Stepwise replacements in an antibody Fv directed at a bacterial HemN C-terminal domain-containing protein

An aspartate on a target helix, set beside greasy valine and leucine side chains, gave this site its character: a binder had to satisfy a negative charge and cover a hydrophobic patch at once. The target was a HemN C-terminal domain-containing protein from bacteria, and the binder was an antibody Fv with a heavy and a light chain. Structures and changes in binding alike were computed, and nothing here was measured.

Target sequence: MPQLRPEDLSAEEKDALGRIHRHEPGVADAVRLGLQARGLVEERQGKWALTNDGSVLLATIGLGKLDT
Starting Fv, heavy then light chain: VH: QVQLVQSGAEVKKPGSSVKVSCKASGGSFRYSLVSWVRQAPGQGLEWMGWITTRFRMTNYAQKFQGRVIITADESSNTAYMELNSLKSEDTAVYYCAKKPLDPPNPPDSGYSLELRIWGQGTMVTVSS VL: DIVLTQTPLSLPVSLGDQASISCRSSQSLLDSDGDTDLHWYLQKPGQSPKLLIYKVSNRFSGVPDRFSGSGSGTDFTLKISRVEAEDLGVYFCSQLGYGGRLTFGAGTKLELK

Predicted complex (target, then binder):
């Protein structure tokens, strides 16, 4: 399988991962479906959540947020 | 239960390279951050870099950029740190340490890097 | 990079003493999520470091309640209410800085008088 990297995601896609993690609105359907197709999010019991892959990617992006 | 076991001590000549292994057992390797930290004799801790094992994404301390290569092999649950162009000041104990990244943090919690599990250390001596 | 300054560098004690170790950062450690990525480790003589306190004040599993962490912004403190022989060693604070790069304080050696 190809290795997915943070630089393979747009700023909008990175923001969407965070919003889905926090159960916040503001994620366009096309963006969410793209994240699902990459195995980063999934629908569970009518709600969207991160997969383990999505969570690890978000954690990696979130490291070093102190000075952003 | 959860352990990181490192390869044995090494004696190296200046200008050579060393590759230290760090095998995880008793816990998840796939969804982990593995960090490498060294300690020269009588000195404090010096961070070298980390790798997220699922995606093999690395981050290196500026001091080691260009000399260090951190890799991970999911099939053997082993991370590696290779340090090139060794000098006598590279004499140190080299530690691997791990932060599990699964399960996901709660929605109202940020991500943090506390190194929860440490290997036993690998002494690397660089001498003429 | 963020610099962590620990004081004192050496802390002689008698068993049963209260001990206090300071860690000061060169800039605020409060991140955009409202978390503070400041952690404490103990390295006992001849051993690897071990996590004691994470995110300022949370005791890691198996850490006795005589250890407590506090602070905010740039100033952080680790306290030991009654020092025991097993507490002797070097204490390090650490933080996650800009660009996802870890730094450690220089360490505080807790030792018998």
């Amino acid at each position: 399988m190809p290795q997915l990297r943070p630089e393979d995601l747009s700023a909008e896609e990175k923001d969407a991962l965070g919003r889905i993690h926090r159960h916040e609105p503001g994620v366009a359907d096309a963006v969410r479906l793209g994240l699902q197709a990459r195995g980063l999010v999934e629908e569970r019991q009518g709600k969207w959540a991160l997969t383990n892959d999505g969570s690890v990617l978000l954690a990696t992006i979130g490291l070093g947020k102190l000075d952003t | 239960q959860v352990q990181l076991v490192q390869s044995g001590a090494e004696v190296k000549k200046p200008g050579s390279s060393v590759k230290v292994s760090c095998k995880a057992s008793g816990g998840s390797f796939r969804y982990s951050l593995v960090s490498w930290v060294r300690q020269a004799p009588g000195q404090g801790l010096e961070w070298m870099g980390w790798i997220t094992t699922r995606f093999r994404m690395t981050n290196y301390a500026q001091k080691f950029q260009g000399r260090v290569i951190i890799t991970a092999d999911e099939s053997s649950n082993t991370a590696y740190m290779e340090l090139n162009s060794l000098k006598s000041e590279d004499t140190a104990v080299y530690y691997c340490a791990k932060k599990p990244l699964d399960p996901p943090n709660p929605p109202d919690s940020g991500y943090s890097l506390e190194l929860r599990i440490w290997g036993q250390g690998t002494m690397v001596t660089v001498s003429s | 990079d963020i610099v962590l300054t620990q004081t004192p560098l050496s802390l002689p004690v008698s068993l049963g003493d209260q001990a206090s170790i300071s860690c000061r950062s060169s800039q605020s450690l409060l991140d955009s999520d409202g978390d503070t990525d400041l952690h404490w480790y103990l390295q006992k003589p001849g051993q690897s470091p071990k996590l004691l306190i994470y995110k300022v004040s949370n005791r890691f599993s198996g850490v006795p309640d005589r250890f407590s962490g506090s602070g905010s912004g740039t100033d952080f403190t680790l306290k030991i209410s009654r020092v025991e022989a097993e507490d002797l060693g070097v204490y390090f604070c650490s933080q996650l800085g800009y660009g996802g790069r870890l730094t450690f304080g220089a360490g505080t050696k807790l030792e018998l008088k």

Antibody residues were numbered sequentially along each chain. The aspartate was target D53, which formed a salt bridge with heavy R54 in the starting model. Heavy F55 covered target L4, V56 and L57, heavy W50 lay on target L63, and light D33 paired with target K65. Each trial altered the parent, meaning the best design up to that point.

Trial 1 made the replacement D108Y in the third heavy loop, where D108 had no lasting contact with the target. What D108Y was predicted to do to binding was leave it much as it was. Y108 settled against target H21, but this added aromatic contact apparently brought no net benefit. The parent was unchanged.

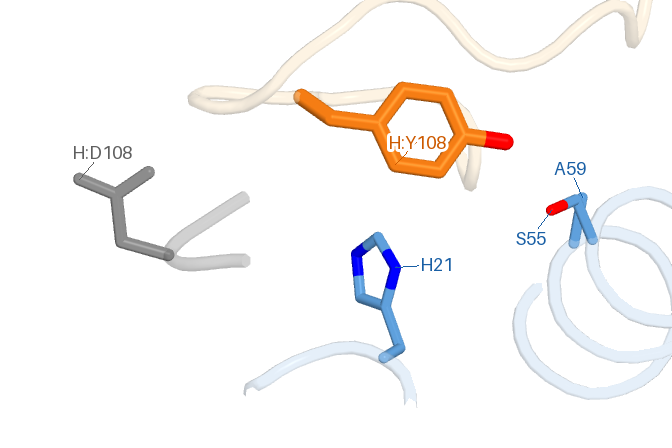
Heavy D108Y, with the old side chain gray, the new one orange and target residues H21, S55 and A59 blue; the old binder is laid onto the new pose. In every panel, a dashed line is a polar contact in that particular model; the text counts only contacts that most of the models share.

Trial 2 combined L101I and P107T in the same heavy loop. L101 rested on target V56 and A59, while P107 only grazed target H21 and H23. Probably, the pair left the binder holding the target less tightly, so the parent stood. I101 kept both contacts, T107 had none that lasted, and heavy Y111 gained a hydrogen bond to the backbone of target S55. The loss of P107's slight contact may have mattered, but the two replacements were not separated.

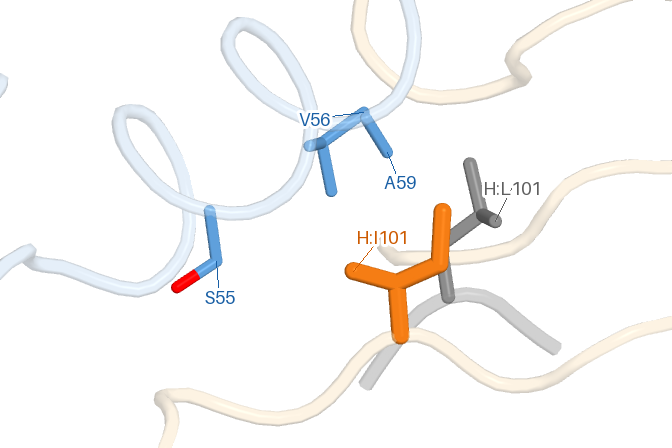
Heavy L101I beside target residues S55, V56 and A59.

Trial 3 paired heavy M57Y, in the second heavy loop, with light L96M, in the third light loop. M57 touched target P6 and T60, and L96 touched target L63. Predicted binding verdict for the pair: steady, with no change of parent. Both new side chains kept the old contacts, which fits an exchange of one largely hydrophobic group for another. Heavy R54 also reached target V56, and light D33 formed a salt bridge with target R22.

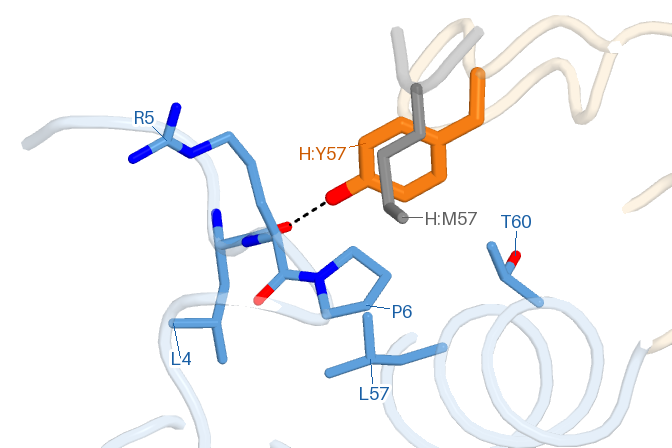
Heavy M57Y beside target residues L4, R5, P6, L57 and T60.

Trial 4 tested F55V in the second heavy loop, where F55 covered target L4, D53, V56 and L57. Seemingly, the variant's predicted affinity for the target, compared with that of the parent, was lower, and F55V was set aside. V55 could not be placed reliably in the model. Valine is smaller and lacks an aromatic ring, so it probably covered this patch less well.

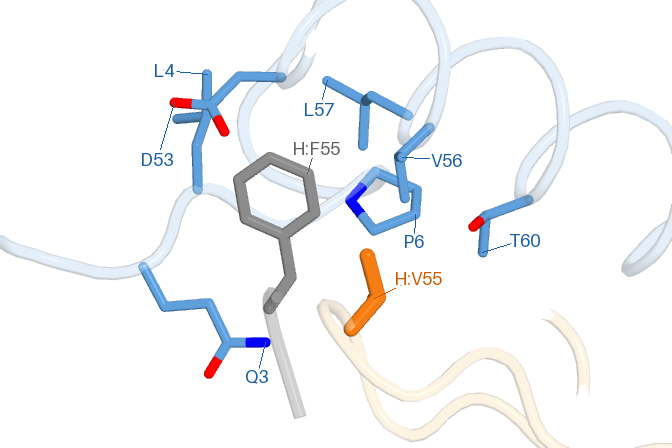
Heavy F55V beside target residues Q3, L4, P6, D53, V56, L57 and T60.

Trial 5 replaced two neighbors together, R54L and F55G, removing the arginine paired with target D53 and the phenylalanine over L4, D53, V56 and L57. Modeling suggested that, upon this double replacement, the binder lost much of its affinity for the target; the parent was kept. Neither new residue had a dependable position. Leucine cannot pair with an acid and glycine has no side chain, so both halves may have contributed.

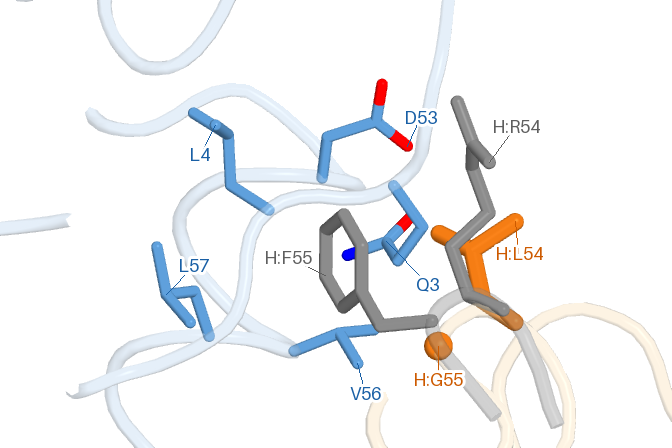
Heavy R54L and F55G beside target residues Q3, L4, D53, V56 and L57.

Trial 6 joined heavy M57Y, at the position touching target P6 and T60, with P106V in the third heavy loop, where P106 made no stable contact. Change: M57Y with P106V. Predicted effect on the binder's hold on the target: tighter. Both were carried into the parent. Y57 kept its predecessor's contacts, while the backbones of V106 and P107 each hydrogen-bonded to target H21, and heavy Y111 reached target G62 and K65. The new backbone bonds may have helped, though no trial tested P106V alone.

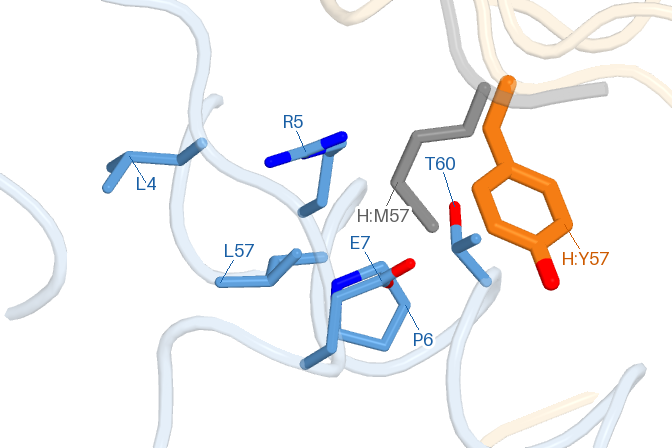
Heavy M57Y beside target residues L4, R5, P6, E7, L57 and T60.

Trial 7 brought together heavy Y31L, L33V and F55I. Y31 lay on target N52 and V56, L33 skimmed L63, and F55 covered L4, D53, V56 and L57. What the trio was predicted to do to binding was leave it about where it was, and the parent remained. The binder shifted its pose. L31 kept Y31's contacts, V33 met L63, and I55 touched V56, L57 and T60. Heavy T52 gained T60, whereas L101 lost V56 and its backbone bond to S55, and P103 lost N52. Hydrophobic contact at 55 survived, perhaps offsetting the losses.

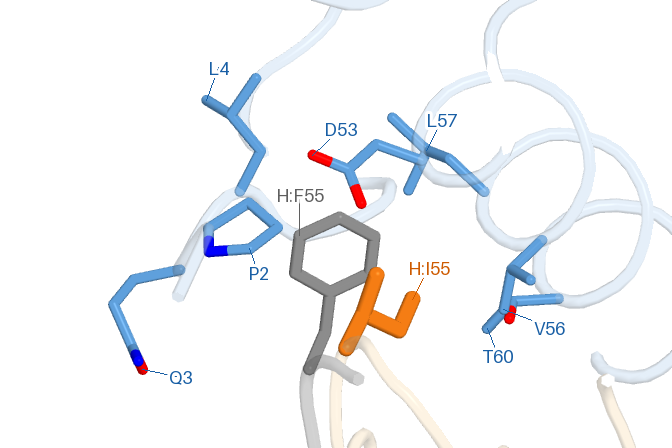
Heavy F55I beside target residues P2, Q3, L4, D53, V56, L57 and T60.

Trial 8 made the single replacement W50I in the second heavy loop, where W50 lay against target L63. Probably, W50I left the binder holding the target less tightly, and the tryptophan was retained. I50 still met L63 and heavy T52 gained T60, but P103 lost S55 and Y111 exchanged G62 for H21. Isoleucine's smaller, non-aromatic side chain likely filled the space less completely.

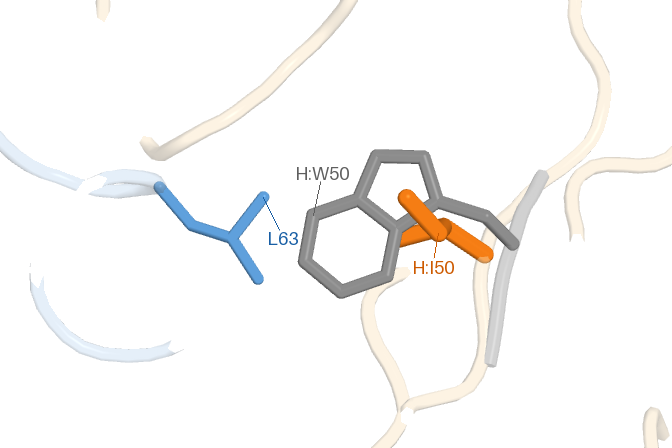
Heavy W50I beside target residue L63.

Trial 9 paired D102R with G110P in the third heavy loop. D102 came only marginally near target N52 and S55, and G110 near L58, A59 and G62. Predicted binding verdict for the pair: worsened, leaving the parent in place. R102 was no better engaged than D102, while P110 pressed on H21 and A59. Light Y98 gained a hydrogen bond to the backbone of target T68, but heavy P107 lost its backbone bond to H21, and light G100 lost its backbone pairing with L63. Those losses may explain the result, without assigning it to either replacement.

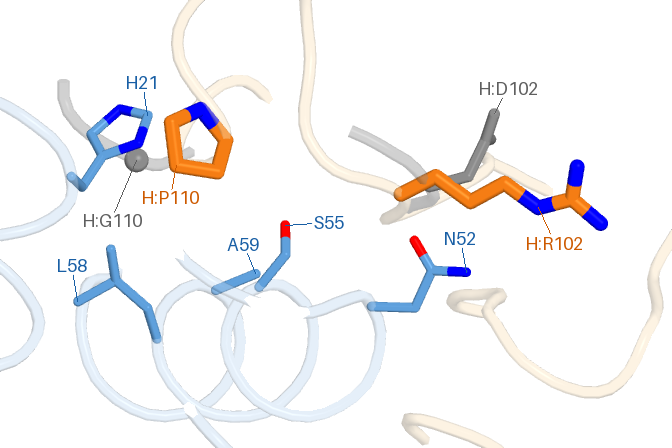
Heavy D102R and G110P beside target residues H21, N52, S55, L58 and A59, with the old binder laid onto the new pose.

Trial 10 introduced D108Y and S109E together. In this parent heavy D108 lay against target R22, while S109 made no lasting contact. Seemingly, the double variant's predicted affinity for the target, compared with that of the parent, was lower, so neither replacement was kept. Y108 touched H21 and R22, and E109 touched nothing consistently. Tyrosine removed a negative charge beside the arginine, a possible cost that did not apply in trial 1, where D108 lacked this contact.

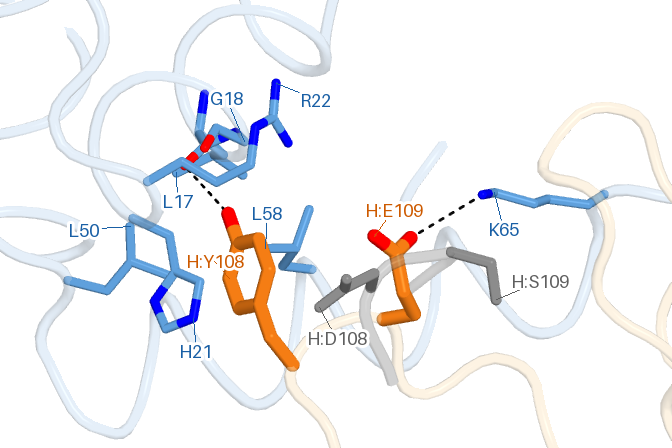
Heavy D108Y and S109E beside target residues L17, G18, H21, R22, L50, L58 and K65, with the old binder laid onto the new pose.

Trial 11 added P104S to D108Y and S109E. Neither P104 nor S109 had a stable contact, and D108 again sat on target R22. Modeling suggested that, upon the triple replacement, the binder lost affinity for the target; the parent persisted. S104 and E109 remained without contacts, and Y108 only skimmed H21 and R22. P107 lost its backbone bond to H21, and Y111 gave up G62 and K65 for L58. Loss of the charge near R22 may again have counted.

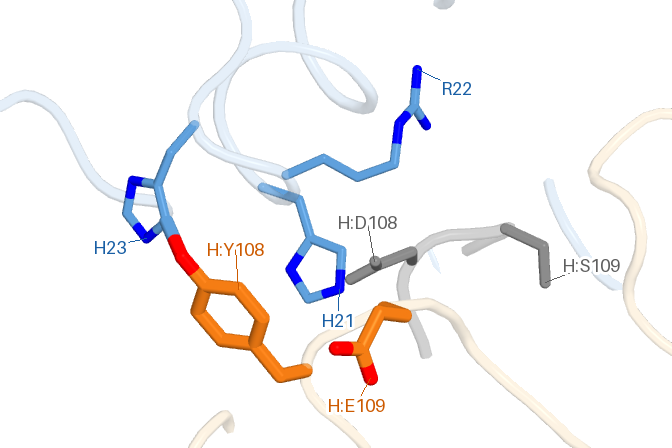
Heavy D108Y and S109E beside target residues H21, R22 and H23, with the old binder laid onto the new pose.

Trial 12 coupled heavy D108Y with light Y98V. D108 contacted target R22, and Y98, in the third light loop, lightly brushed L66 and D67. Change: D108Y with Y98V. Predicted effect on the binder's hold on the target: looser. The parent was not altered. Y108 touched H21 and R22, and V98 moved onto T68. The missing charge at 108 is a plausible cause, but the light-chain change cannot be excluded.

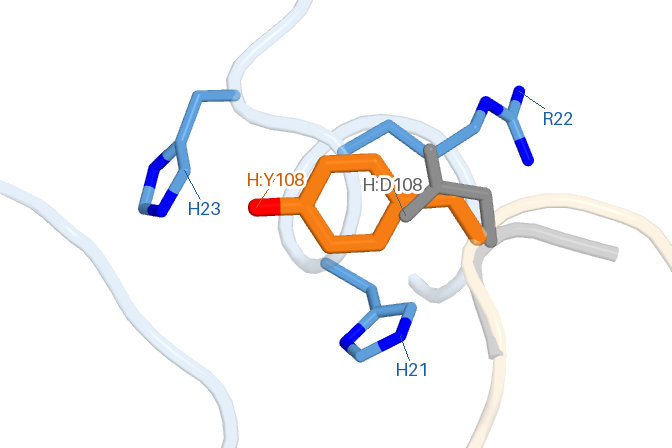
Heavy D108Y beside target residues H21, R22 and H23.

Trial 13 combined heavy R54N with light L96A and Y98V. R54 held target D53 by a salt bridge, L96 lay on L63 and L66, and Y98 brushed L66 and D67. What the trio was predicted to do to binding was strengthen it, and all three entered the parent. N54 hydrogen-bonded to D53 and touched V56, A96 merely neared G64, and V98 settled on L66. Heavy T52 gained V56, Y111 gained L58, and light G97 gained backbone pairing with K65 as G100 lost its own with L63. Asparagine is smaller than arginine yet still polar, which may suit D53 beside V56; the three effects were not isolated.

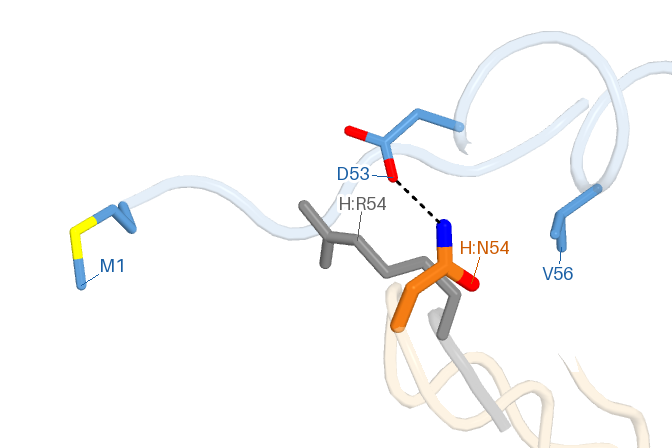
Heavy R54N beside target residues M1, D53 and V56.

Trial 14 changed one residue, Y111N in the third heavy loop, where Y111 covered target L58, A59 and G62. Probably, Y111N left the binder holding the target more tightly, and N111 joined the parent. Its side chain hydrogen-bonded to the backbone of A59, its own backbone paired with that of G62, and it touched A59, G62 and L63. D108 also gained a backbone bond to R22. A compact polar side chain apparently suited this exposed backbone better than a bulky ring.

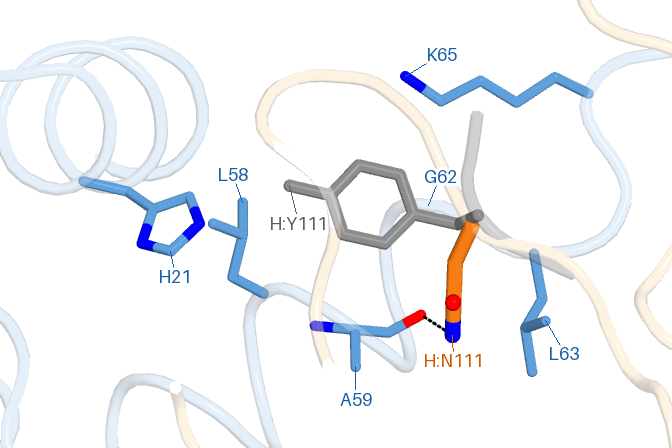
Heavy Y111N beside target residues H21, L58, A59, G62, L63 and K65.

Trial 15 grouped heavy Y31L, G110M and N111G. Y31 touched target N52, D53 and V56, G110 was marginally near G62 and K65, and N111 held A59 and G62 by hydrogen bonds while touching L63. Predicted binding verdict for the trio: much worsened, with the parent retained. L31 kept N52 and V56, M110 met H21, L58 and A59, and G111 was left with only faint contacts. Heavy R30 gained a salt bridge with D53, and R56 a hydrogen bond to the backbone of M1. T52 lost V56, and L101 lost A59 and its backbone bond to S55. Glycine's lack of a side chain probably contributed, though three changes were mixed.

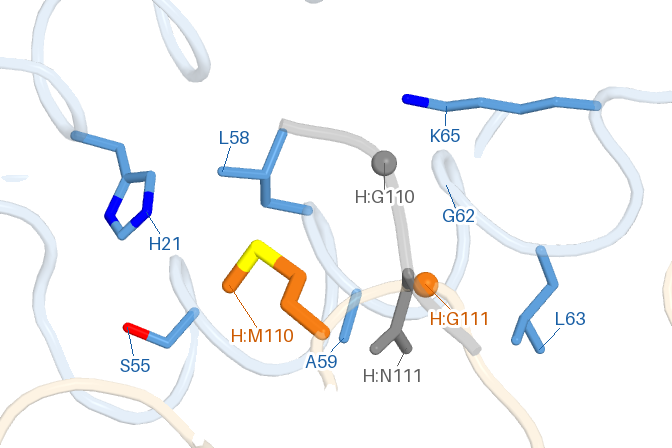
Heavy G110M and N111G beside target residues H21, S55, L58, A59, G62, L63 and K65.

Trial 16 put heavy N111S together with light L29W and G100Q. N111 bonded to target A59 and G62, L29 grazed L66, and G100 grazed L63 and G64. Seemingly, this variant's predicted affinity for the target, compared with that of the parent, was far lower, and N111 was kept. The pose shifted. S111 had only faint contact with L58 and A59, W29 met K65, and Q100 hydrogen-bonded to the backbone of A59 and touched G62. Heavy W50 gained T60, but V106 lost H21 and A59, and D108 lost its backbone bond to R22. Serine is shorter than asparagine, and bulky light-chain residues may have added to the disturbance.

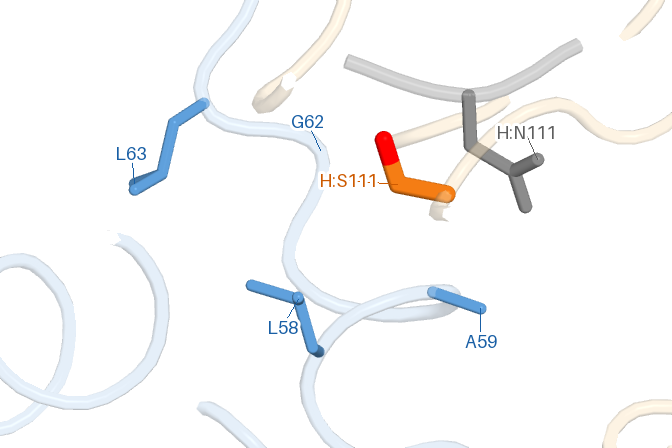
Heavy N111S beside target residues L58, A59, G62 and L63.

Trial 17 tested G110D alone, at a heavy position only marginally near target G62 and K65. Modeling suggested that, upon G110D, the binder lost affinity for the target, and the parent held. D110 had the same faint contacts, so its negative charge gained no firm hold on K65. P107 and D108 lost their backbone bonds to H21 and R22, a likely part of the cost.

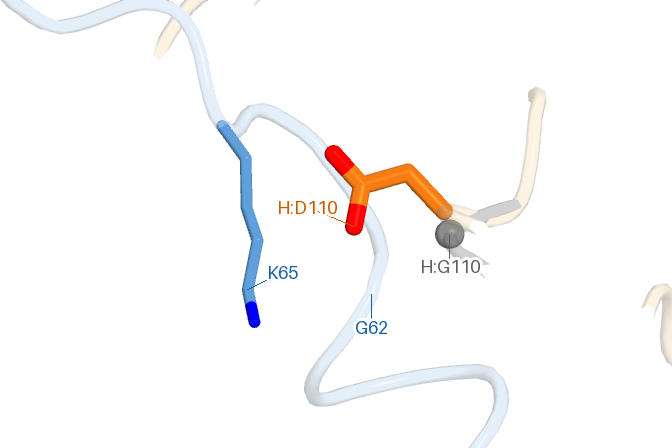
Heavy G110D beside target residues G62 and K65.

The best design overall was therefore the parent established in trial 14. It carried heavy R54N, M57Y, P106V and Y111N with light L96A and Y98V, and its predicted binding was far stronger than that of the starting Fv.

Final Fv, heavy then light chain: VH: QVQLVQSGAEVKKPGSSVKVSCKASGGSFRYSLVSWVRQAPGQGLEWMGWITTNFRYTNYAQKFQGRVIITADESSNTAYMELNSLKSEDTAVYYCAKKPLDPPNVPDSGNSLELRIWGQGTMVTVSS VL: DIVLTQTPLSLPVSLGDQASISCRSSQSLLDSDGDTDLHWYLQKPGQSPKLLIYKVSNRFSGVPDRFSGSGSGTDFTLKISRVEAEDLGVYFCSQAGVGGRLTFGAGTKLELK

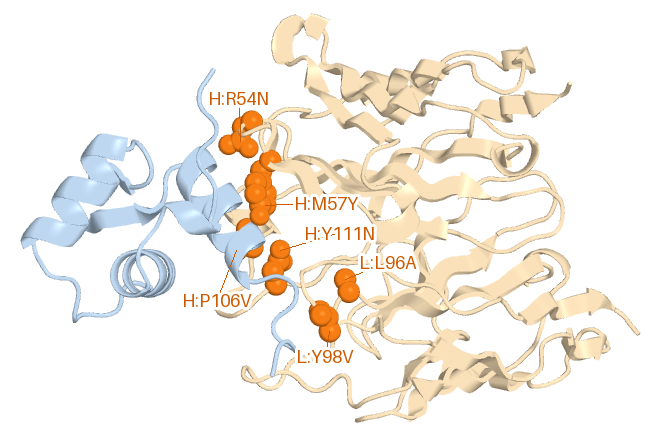
The whole final complex, with the target pale blue, the binder pale orange and the side chains that differ from the start shown as orange spheres.

Taken together, the predictions favored a binder that covered this target's hydrophobic helix face and also met its exposed polar groups. At heavy 55 they favored a large hydrophobic side chain over L4, V56 and L57: valine alone was worse, and isoleucine held even only in a combination. At heavy 50 they favored tryptophan against L63 over isoleucine. Heavy 54 called for a polar partner to D53; asparagine served in a successful combination, whereas leucine appeared in a poor one with F55G. Tyrosine at heavy 57 worked alongside V106, touching R5, P6 and T60 and hydrogen-bonding to E7 in the final model, although its separate contribution was unresolved.

The clearest single preference was asparagine over tyrosine at heavy 111, where it bonded to A59 and G62; glycine and serine there accompanied large predicted losses, always with other changes. Glycine was favored at heavy 110, since aspartate alone was worse and proline and methionine fell in losing combinations. Aspartate at heavy 108 was best left in place once it lay near R22. On the light chain, D33 supplied a negative charge to K65, G97 and G99 offered backbone pairing with K65, L66 and G64, and small side chains at 96 and 98 were compatible with the best design. The main things to avoid were shrinking the residues at heavy 50 and 55, adding side chains at heavy 110, and disturbing the heavy-loop backbone bonds to H21 and R22.